The target is the DNA mismatch repair protein MutT from Rhizobium.

Target sequence: MPTDAGSASPRAQEAAQREIAQAGAICFRKKAKQPLEVLLIGSRRNGRWGIPKGHIEPGETTRETATREAFEEAGIRGKVAKKIVGSFTYTKDSSVLTYRVEVHMLAVAEVLRDFPEKGIRRTQWVSIDVAAREVAQPGLRQILRDLS

Starting nanobody, numbered sequentially along the chain: EVQLVESGGGLVQPGGSLRLSCAASRFLIIAFELYWVRQAPGKGLEWVSEIEVFGGTTKYPDSVKGRFTISRDNAKNTLYLQMNSLRPEDTAVYYCAAKELTWEGGPIESRKSYRGQGTLVTVSS

Predicted complex (target, then binder):
């Protein structure tokens, strides 16, 4: 409950508690004679499909966060569009907080074998249509449908 | 080397409809802002329609709003313009165009831009 107890105004506390800022990347590639593919990664605990994403660190733009998370979670290097493709929200079972993910397109240049979270998450490369059916978050499904 | 090819133009009576297509080769339209422009005889280029990279936002000038619909199919790498309720004033060569998204690490002016060779639409009774 926002009460003015002297640490922060109720308005500031409400803003801080409404949404946690994150950014993520739709990493895409085109191989000869194959449909355009995007990368899905599984969540750490239950393996539900999503995209690389994480918290925006102090001093980072959403583009920089998306770039960093694509590498850390999936070993992806590439060019990241400055313009977001959209945003979506989600909640975690263990939290009353809502997370808002600003989503960037990332054109894949390299898929690296060694990276910080190697072995932690399953991965798959799928068509945009399959990705739109497989990802867990409804807002991310809509972003992917709009891309197809 | 031609990287955008328009088709679907032709002669049509006032009130008729045409659907223009624009096929892209050697680049993927998913990474590009896309638009249609036209050039009527003796006139300069006029912007006709724009579709944002990410599907939901389309824009039109008042002269065509409500009659023309731009769409894209990223899987087929193709842009479309549905033109309804055509008028003699719509007579023009229609060009599709693409402008690459701004990417991290490059100058903005290094973005690739493409324009096709055009397809003629003549609206005449």
């Amino acid at each position: 409950m926002p009460t003015d107890a002297g640490s922060a105004s109720p308005r500031a506390q409400e803003a801080a508690q409404r949404e946690i800022a994150q950014a993520g990347a739709i990493c895409f590639r085109k191989k000869a004679k194959q449909p355009l593919e995007v990368l899905l990664i599984g969540s750490r605990r239950n393996g539900r499909w999503g995209i690389p994403k994480g918290h925006i660190e102090p001093g980072e733009t959403t583009r920089e966060t998306a770039t960093r998370e694509a590498f850390e979670e999936a070993g992806i290097r590439g060019k990241v569009a400055k313009k977001i493709v959209g945003s979506f929200t989600y909640t975690k079972d263990s939290s009353v907080l809502t997370y808002r993910v600003e989503v960037h397109m990332l054109a894949v240049a390299e898929v690296l074998r060694d990276f910080p979270e190697k072995g932690i998450r399953r991965t798959q490369w799928v068509s945009i249509d399959v990705a739109a059916r497989e990802v867990a978050q409804p807002g991310l499904r809509q972003i992917l449908r709009d891309l197809s | 080397e031609v990287q955008l090819v328009e088709s679907g133009g032709g002669l049509v009576q006032p009130g008729g409809s045409l659907r223009l297509s624009c096929a892209a080769s050697r680049f993927l339209i998913i990474a590009f802002e896309l638009y249609w422009v036209r050039q009527a005889p003796g006139k300069g280029l006029e912007w006709v329609s724009e579709i944002e990279v990410f599907g939901g936002t389309t824009k039109y000038p008042d002269s065509v709003k409500g009659r023309f619909t731009i769409s894209r199919d990223n899987a087929k790498n193709t842009l479309y313009l549905q033109m309804n309720s055509l008028r003699p004033e719509d007579t023009a060569v229609y060009y599709c165009a693409a402008k690459e998204l701004t990417w991290e690490g490059g100058p903005i002016e290094s973005r690739k831009s493409y324009r096709g060779q055009g397809t003629l639409v003549t609206v005449s009774s």

All structures and effects on binding described here are computed, not measured.

## Trial 1

Problem: What does the charge reversal E100R in the binder's CDR3 do?

Solution: Predicted affinity falls. E100 lies at the edge of contact with target K79, and the R100 variant cannot be placed reliably. A positive side chain probably suits that lysine's neighborhood poorly. The starting design remains the parent sequence.

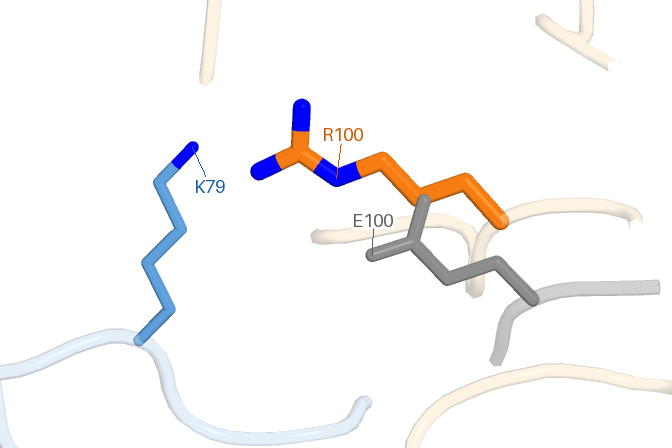
E100R beside target K79, with the old side chain gray, the new one orange and target residues blue. Dashes in these pictures mark polar contacts in a single prediction; the text follows the consensus of the predictions, so the two can differ.

## Trial 2

Problem: How does L28T in CDR1 compare with the parent sequence?

Solution: The calculation disfavors it. Binder L28 rests against target loop residues K30 and L36. The variant's pose is uncertain, but threonine is likely too short and polar to replace that packing.

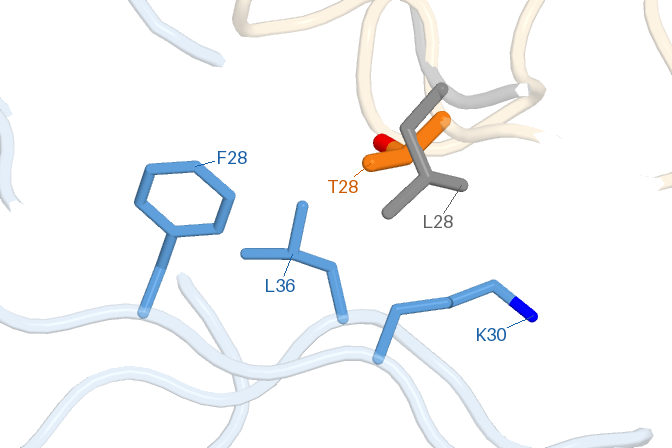
L28T with target F28, K30 and L36.

## Trial 3

Problem: What follows from exchanging aromatic rings in CDR3 with W103F?

Solution: Predicted affinity drops. W103 covers target F28, K79, V80, A81 and A107, whereas the variant finds no dependable binding mode. The smaller ring may fill this largely nonpolar patch less completely.

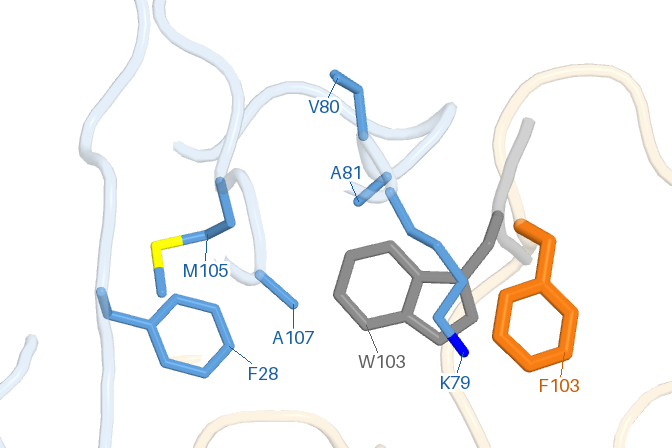
W103F laid onto the parent's pose, with target F28, K79, V80, A81, M105 and A107.

## Trial 4

Problem: How does the neutral CDR3 substitution E100Q fare?

Solution: It is disfavored by the calculation, and no reliable complex emerges. Glutamine keeps roughly the shape of glutamate, which suggests that the negative charge matters even though E100 only grazes target K79.

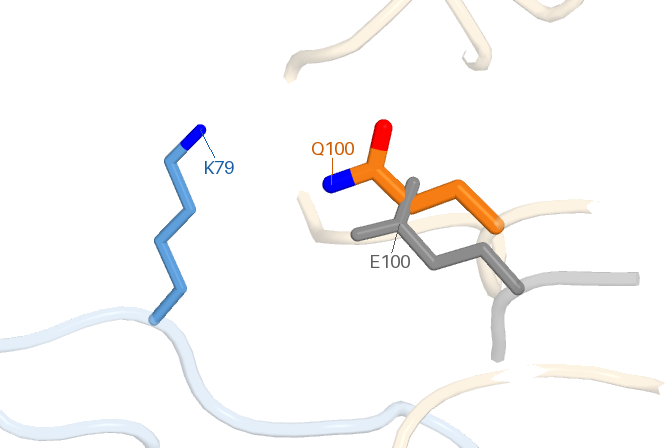
E100Q beside target K79.

## Trial 5

Problem: What is the effect of I30T in CDR1?

Solution: Predicted affinity falls sharply. I30 sits against a hydrophobic cluster of target F28, M105 and L147. The variant gives no trustworthy structure, but threonine would offer less nonpolar surface and bring a hydroxyl into greasy surroundings.

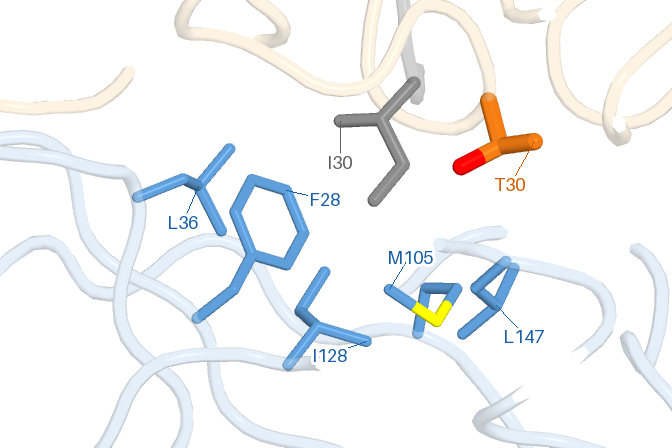
I30T with target F28, L36, M105, I128 and L147.

## Trial 6

Problem: What happens when L28D puts an acid in CDR1?

Solution: The calculation disfavors the substitution. Aspartate could in principle pair with target K30, but no convincing pose supports this. As with threonine, losing leucine's packing against target K30 and L36 is the likely cost.

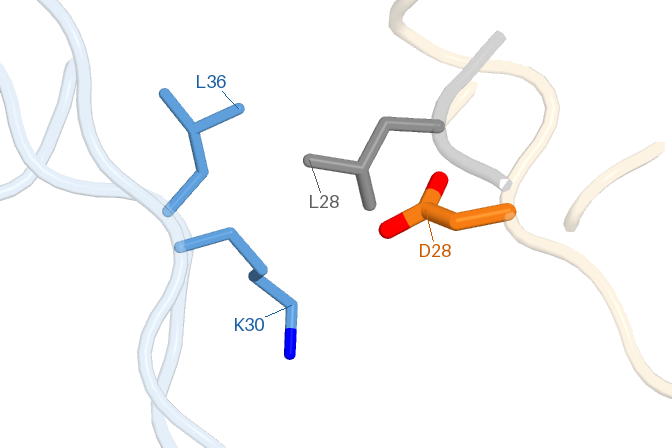
L28D with target K30 and L36.

## Trial 7

Problem: How does F54N in CDR2 change the prediction?

Solution: Predicted affinity rises greatly. F54 lies against target I84, V85, M105 and L147, while N54 only brushes target V85 and D146. Elsewhere, binder E100 gains a salt bridge to target K79. Removing the bulky ring may let the binder seat better as a whole, despite less local contact. F54N joins the parent sequence.

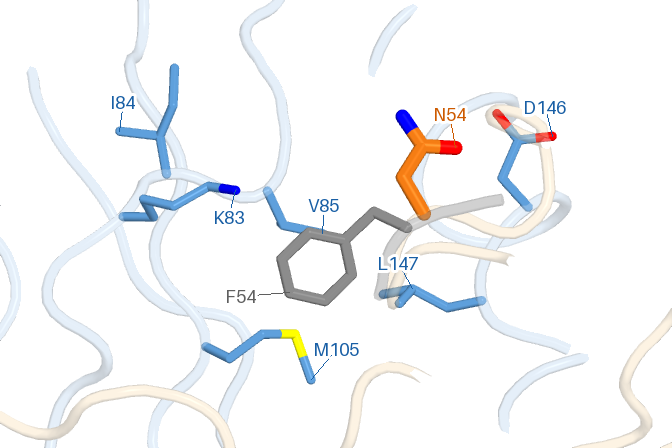
F54N with target K83, I84, V85, M105, D146 and L147.

## Trial 8

Problem: What does adding a CDR2 side chain through G56R do?

Solution: The calculation favors it. G56 scarcely reaches target D146, but R56 lies along that helix residue, forms a salt bridge with it and hydrogen-bonds to the backbone of target V85. Binder N54 also settles against V85. Arginine's reach and charge plausibly explain the gain, and G56R is carried forward.

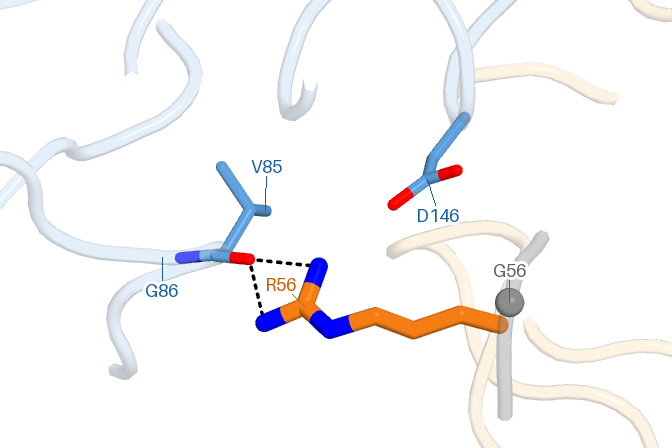
G56R with target V85, G86 and D146.

## Trial 9

Problem: How does T102D in CDR3 compare with the parent sequence?

Solution: Predicted affinity is about unchanged. D102 keeps the main-chain hydrogen bond to target K82 but gives up threonine's packing there, and binder E104 loses its backbone bond to target V80. The contacts do not explain why these losses cost so little. The parent sequence keeps T102.

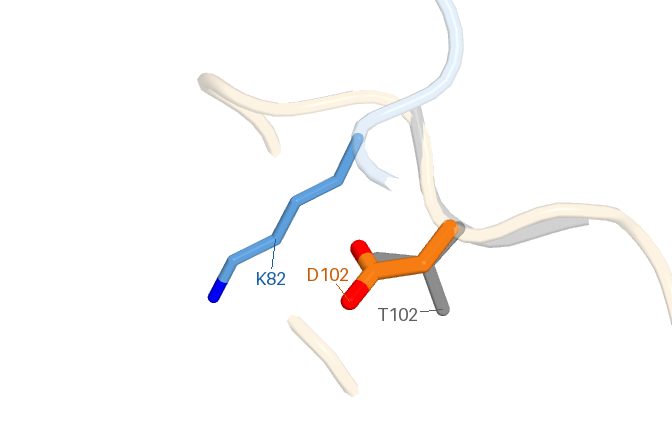
T102D beside target K82.

## Trial 10

Problem: What does W103F do now that the parent sequence carries F54N/G56R?

Solution: Again, predicted affinity falls. F103 still meets target K79, V80, A81 and A107 but no longer reaches target F28. Binder E100 also loses its salt bridge to target K79, and binder T102 its packing against target K82. The larger indole appears both to span the patch and to steady its CDR3 neighbors.

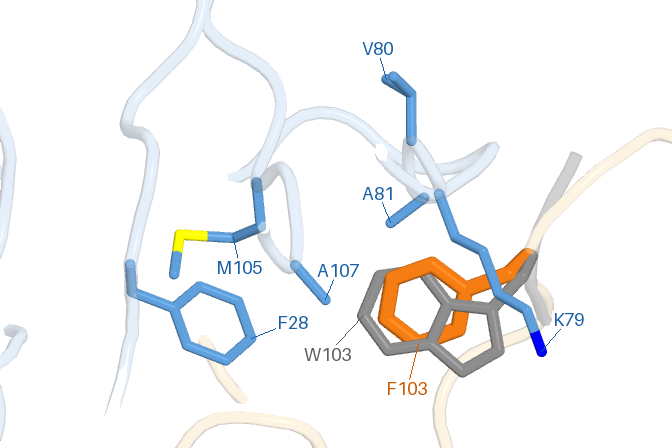
W103F with target F28, K79, V80, A81, M105 and A107.

## Trial 11

Problem: How does the nonpolar CDR2 substitution N54L fare?

Solution: It is disfavored by the calculation. Leucine extends the contact from target V85 to I143, D146 and L147, and binder I30 also reaches L147. However, the salt bridge from binder E52 to target K83 disappears, as does the hydrogen bond from binder R56 to target V85. Extra hydrophobic packing here seems to come at the expense of polar contacts.

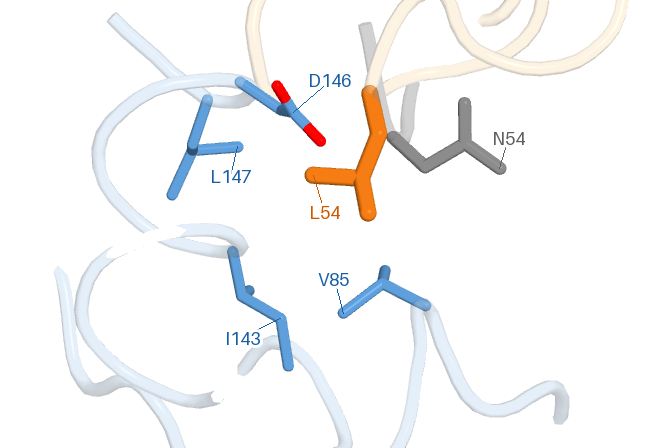
N54L with target V85, I143, D146 and L147.

## Trial 12

Problem: What follows from removing a CDR3 side chain with E100G?

Solution: Predicted affinity drops steeply. The salt bridge to target K79 is gone, and glycine makes no lasting contact. Binder R56 loses its bond to the target V85 backbone, although binder L28 gains contact with target F28. Together with E100R and E100Q, this points to a need for negative charge here.

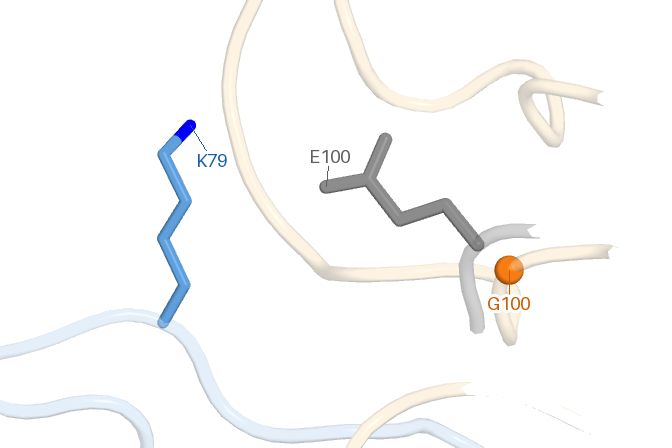
E100G beside target K79.

## Trial 13

Problem: What is the effect of G106V in CDR3?

Solution: Predicted affinity rises. Neither glycine nor valine touches the target consistently, so direct contact does not explain the result. Binder E104 gains packing against target V80, perhaps because valine restricts the loop's flexibility. G106V enters the parent sequence.

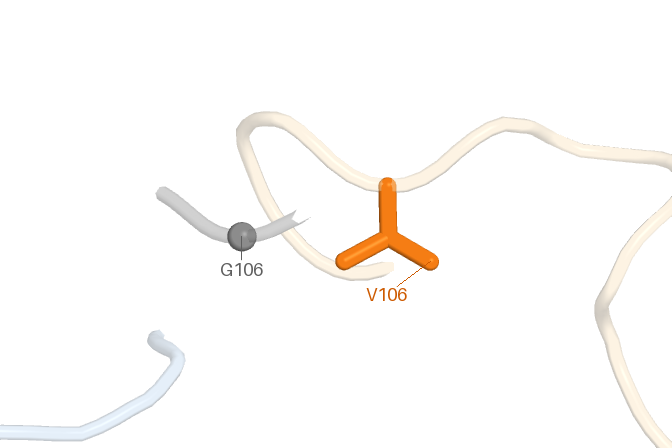
G106V with the old binder laid onto the new pose and no target residue close enough to draw.

## Trial 14

Problem: How does a longer CDR3 side chain, T102M, compare?

Solution: The calculation is essentially indifferent. Both residues lean on target K82 and share a main-chain hydrogen bond with it. Aspartate keeps that bond too, so the backbone probably matters more than the side chain here. T102 stays.

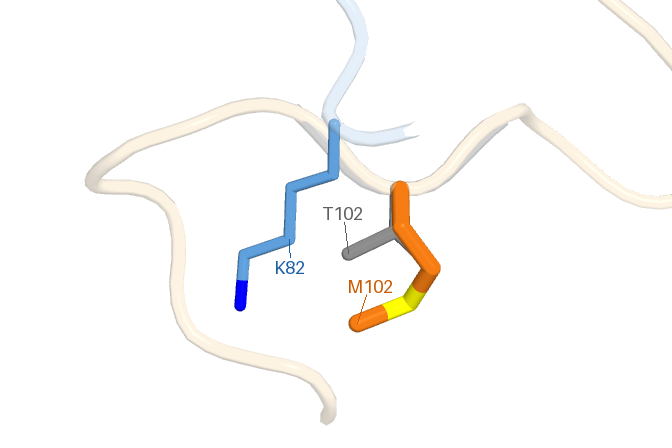
T102M beside target K82.

## Trial 15

Problem: What does the polar substitution V53Q do in CDR2?

Solution: Predicted affinity hardly moves. Valine and glutamine alike only skim target V85, M105 and L147, so there seems little to gain or lose. The parent sequence retains V53.

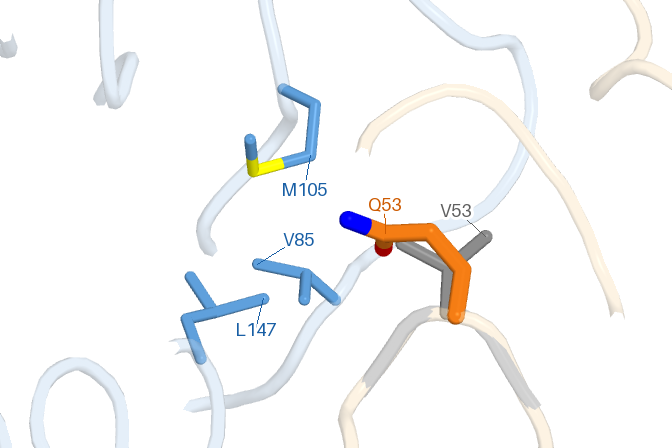
V53Q with target V85, M105 and L147.

## Trial 16

Problem: What happens when N54W places an indole in CDR2?

Solution: The calculation disfavors it. Beyond target V85, W54 contacts target K83, M105 and L147, and binder L28, I30 and L101 gain packing too. Yet binder E33 and E52 both lose salt bridges to target K83, and binder R56 loses its bond to the target V85 backbone. Phenylalanine, leucine and tryptophan all trail asparagine, suggesting that hydrophobic bulk here disturbs polar pairing elsewhere.

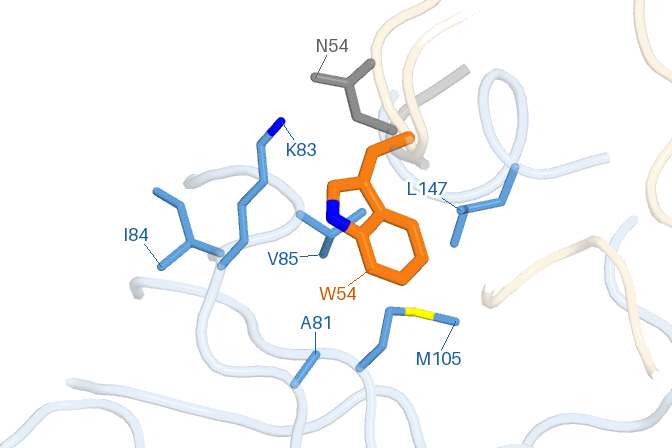
N54W with target A81, K83, I84, V85, M105 and L147.

## Trial 17

Problem: How does the CDR3 charge reversal E104R fare?

Solution: Predicted affinity stays about level. E104 forms a salt bridge with target R63, and R104 pairs with target E64 instead. Both lie against target R63 and V80 and keep the backbone bond to V80. Adjacent opposite charges on the target apparently offer either residue a partner. E104 is kept.

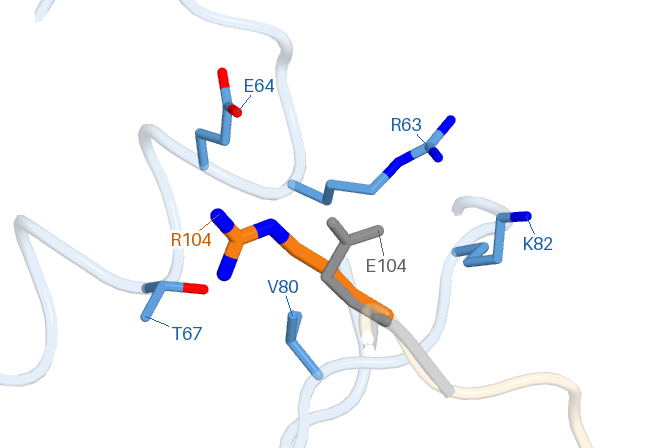
E104R with target R63, E64, T67, V80 and K82.

## Trial 18

Problem: What does the aliphatic substitution W103I do in CDR3?

Solution: It is strongly disfavored by the calculation. W103 spans target F28, K79, V80, A81 and A107, while the isoleucine variant cannot be positioned with confidence. Given that phenylalanine also falls short, this patch probably needs a broad, flat ring as well as hydrophobicity.

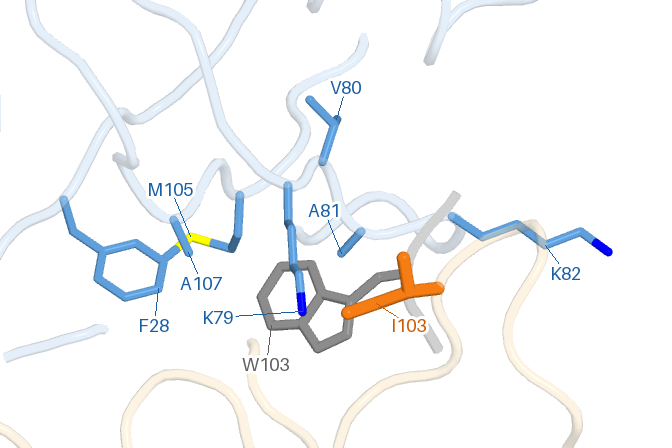
W103I with target F28, K79, V80, A81, K82, M105 and A107.

## What the predictions favor

The best design in the series carries F54N/G56R/G106V, and its predicted affinity is far above that of the start.

Final sequence: EVQLVESGGGLVQPGGSLRLSCAASRFLIIAFELYWVRQAPGKGLEWVSEIEVNGRTTKYPDSVKGRFTISRDNAKNTLYLQMNSLRPEDTAVYYCAAKELTWEGVPIESRKSYRGQGTLVTVSS

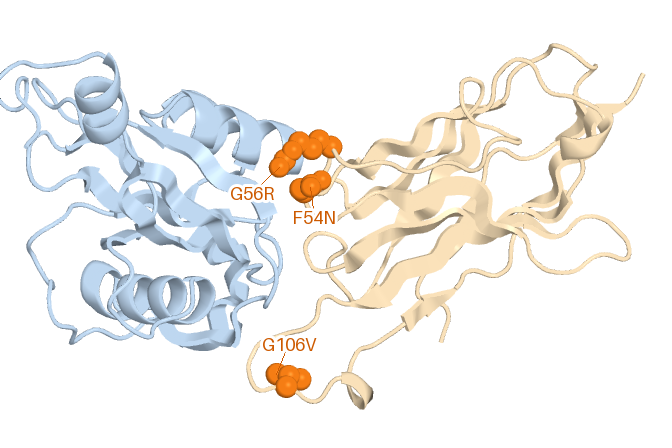
The final complex, with the target pale blue, the binder pale orange and the side chains changed by F54N/G56R/G106V as orange spheres.

The predictions favor a binder with three nonpolar anchors: L28 against target K30, I30 against target F28, L36 and M105, and W103 across target F28, K79, V80, A81 and A107. Around them, the modelled complex matches charges. Binder E100 pairs with target K79, binder E33 and E52 with target K83, and binder R56 with target D146.

At binder position 54, small, polar asparagine is preferred, and at 106 valine outranks glycine without steady target contact. Binder positions 102 and 104 bond through their backbones to target K82 and V80 and, like position 53, tolerate the substitutions tried.

The calculation argues against making binder positions 28 or 30 smaller and polar, shrinking W103, removing the acid at 100, or putting hydrophobic bulk at 54, even when that bulk adds contacts.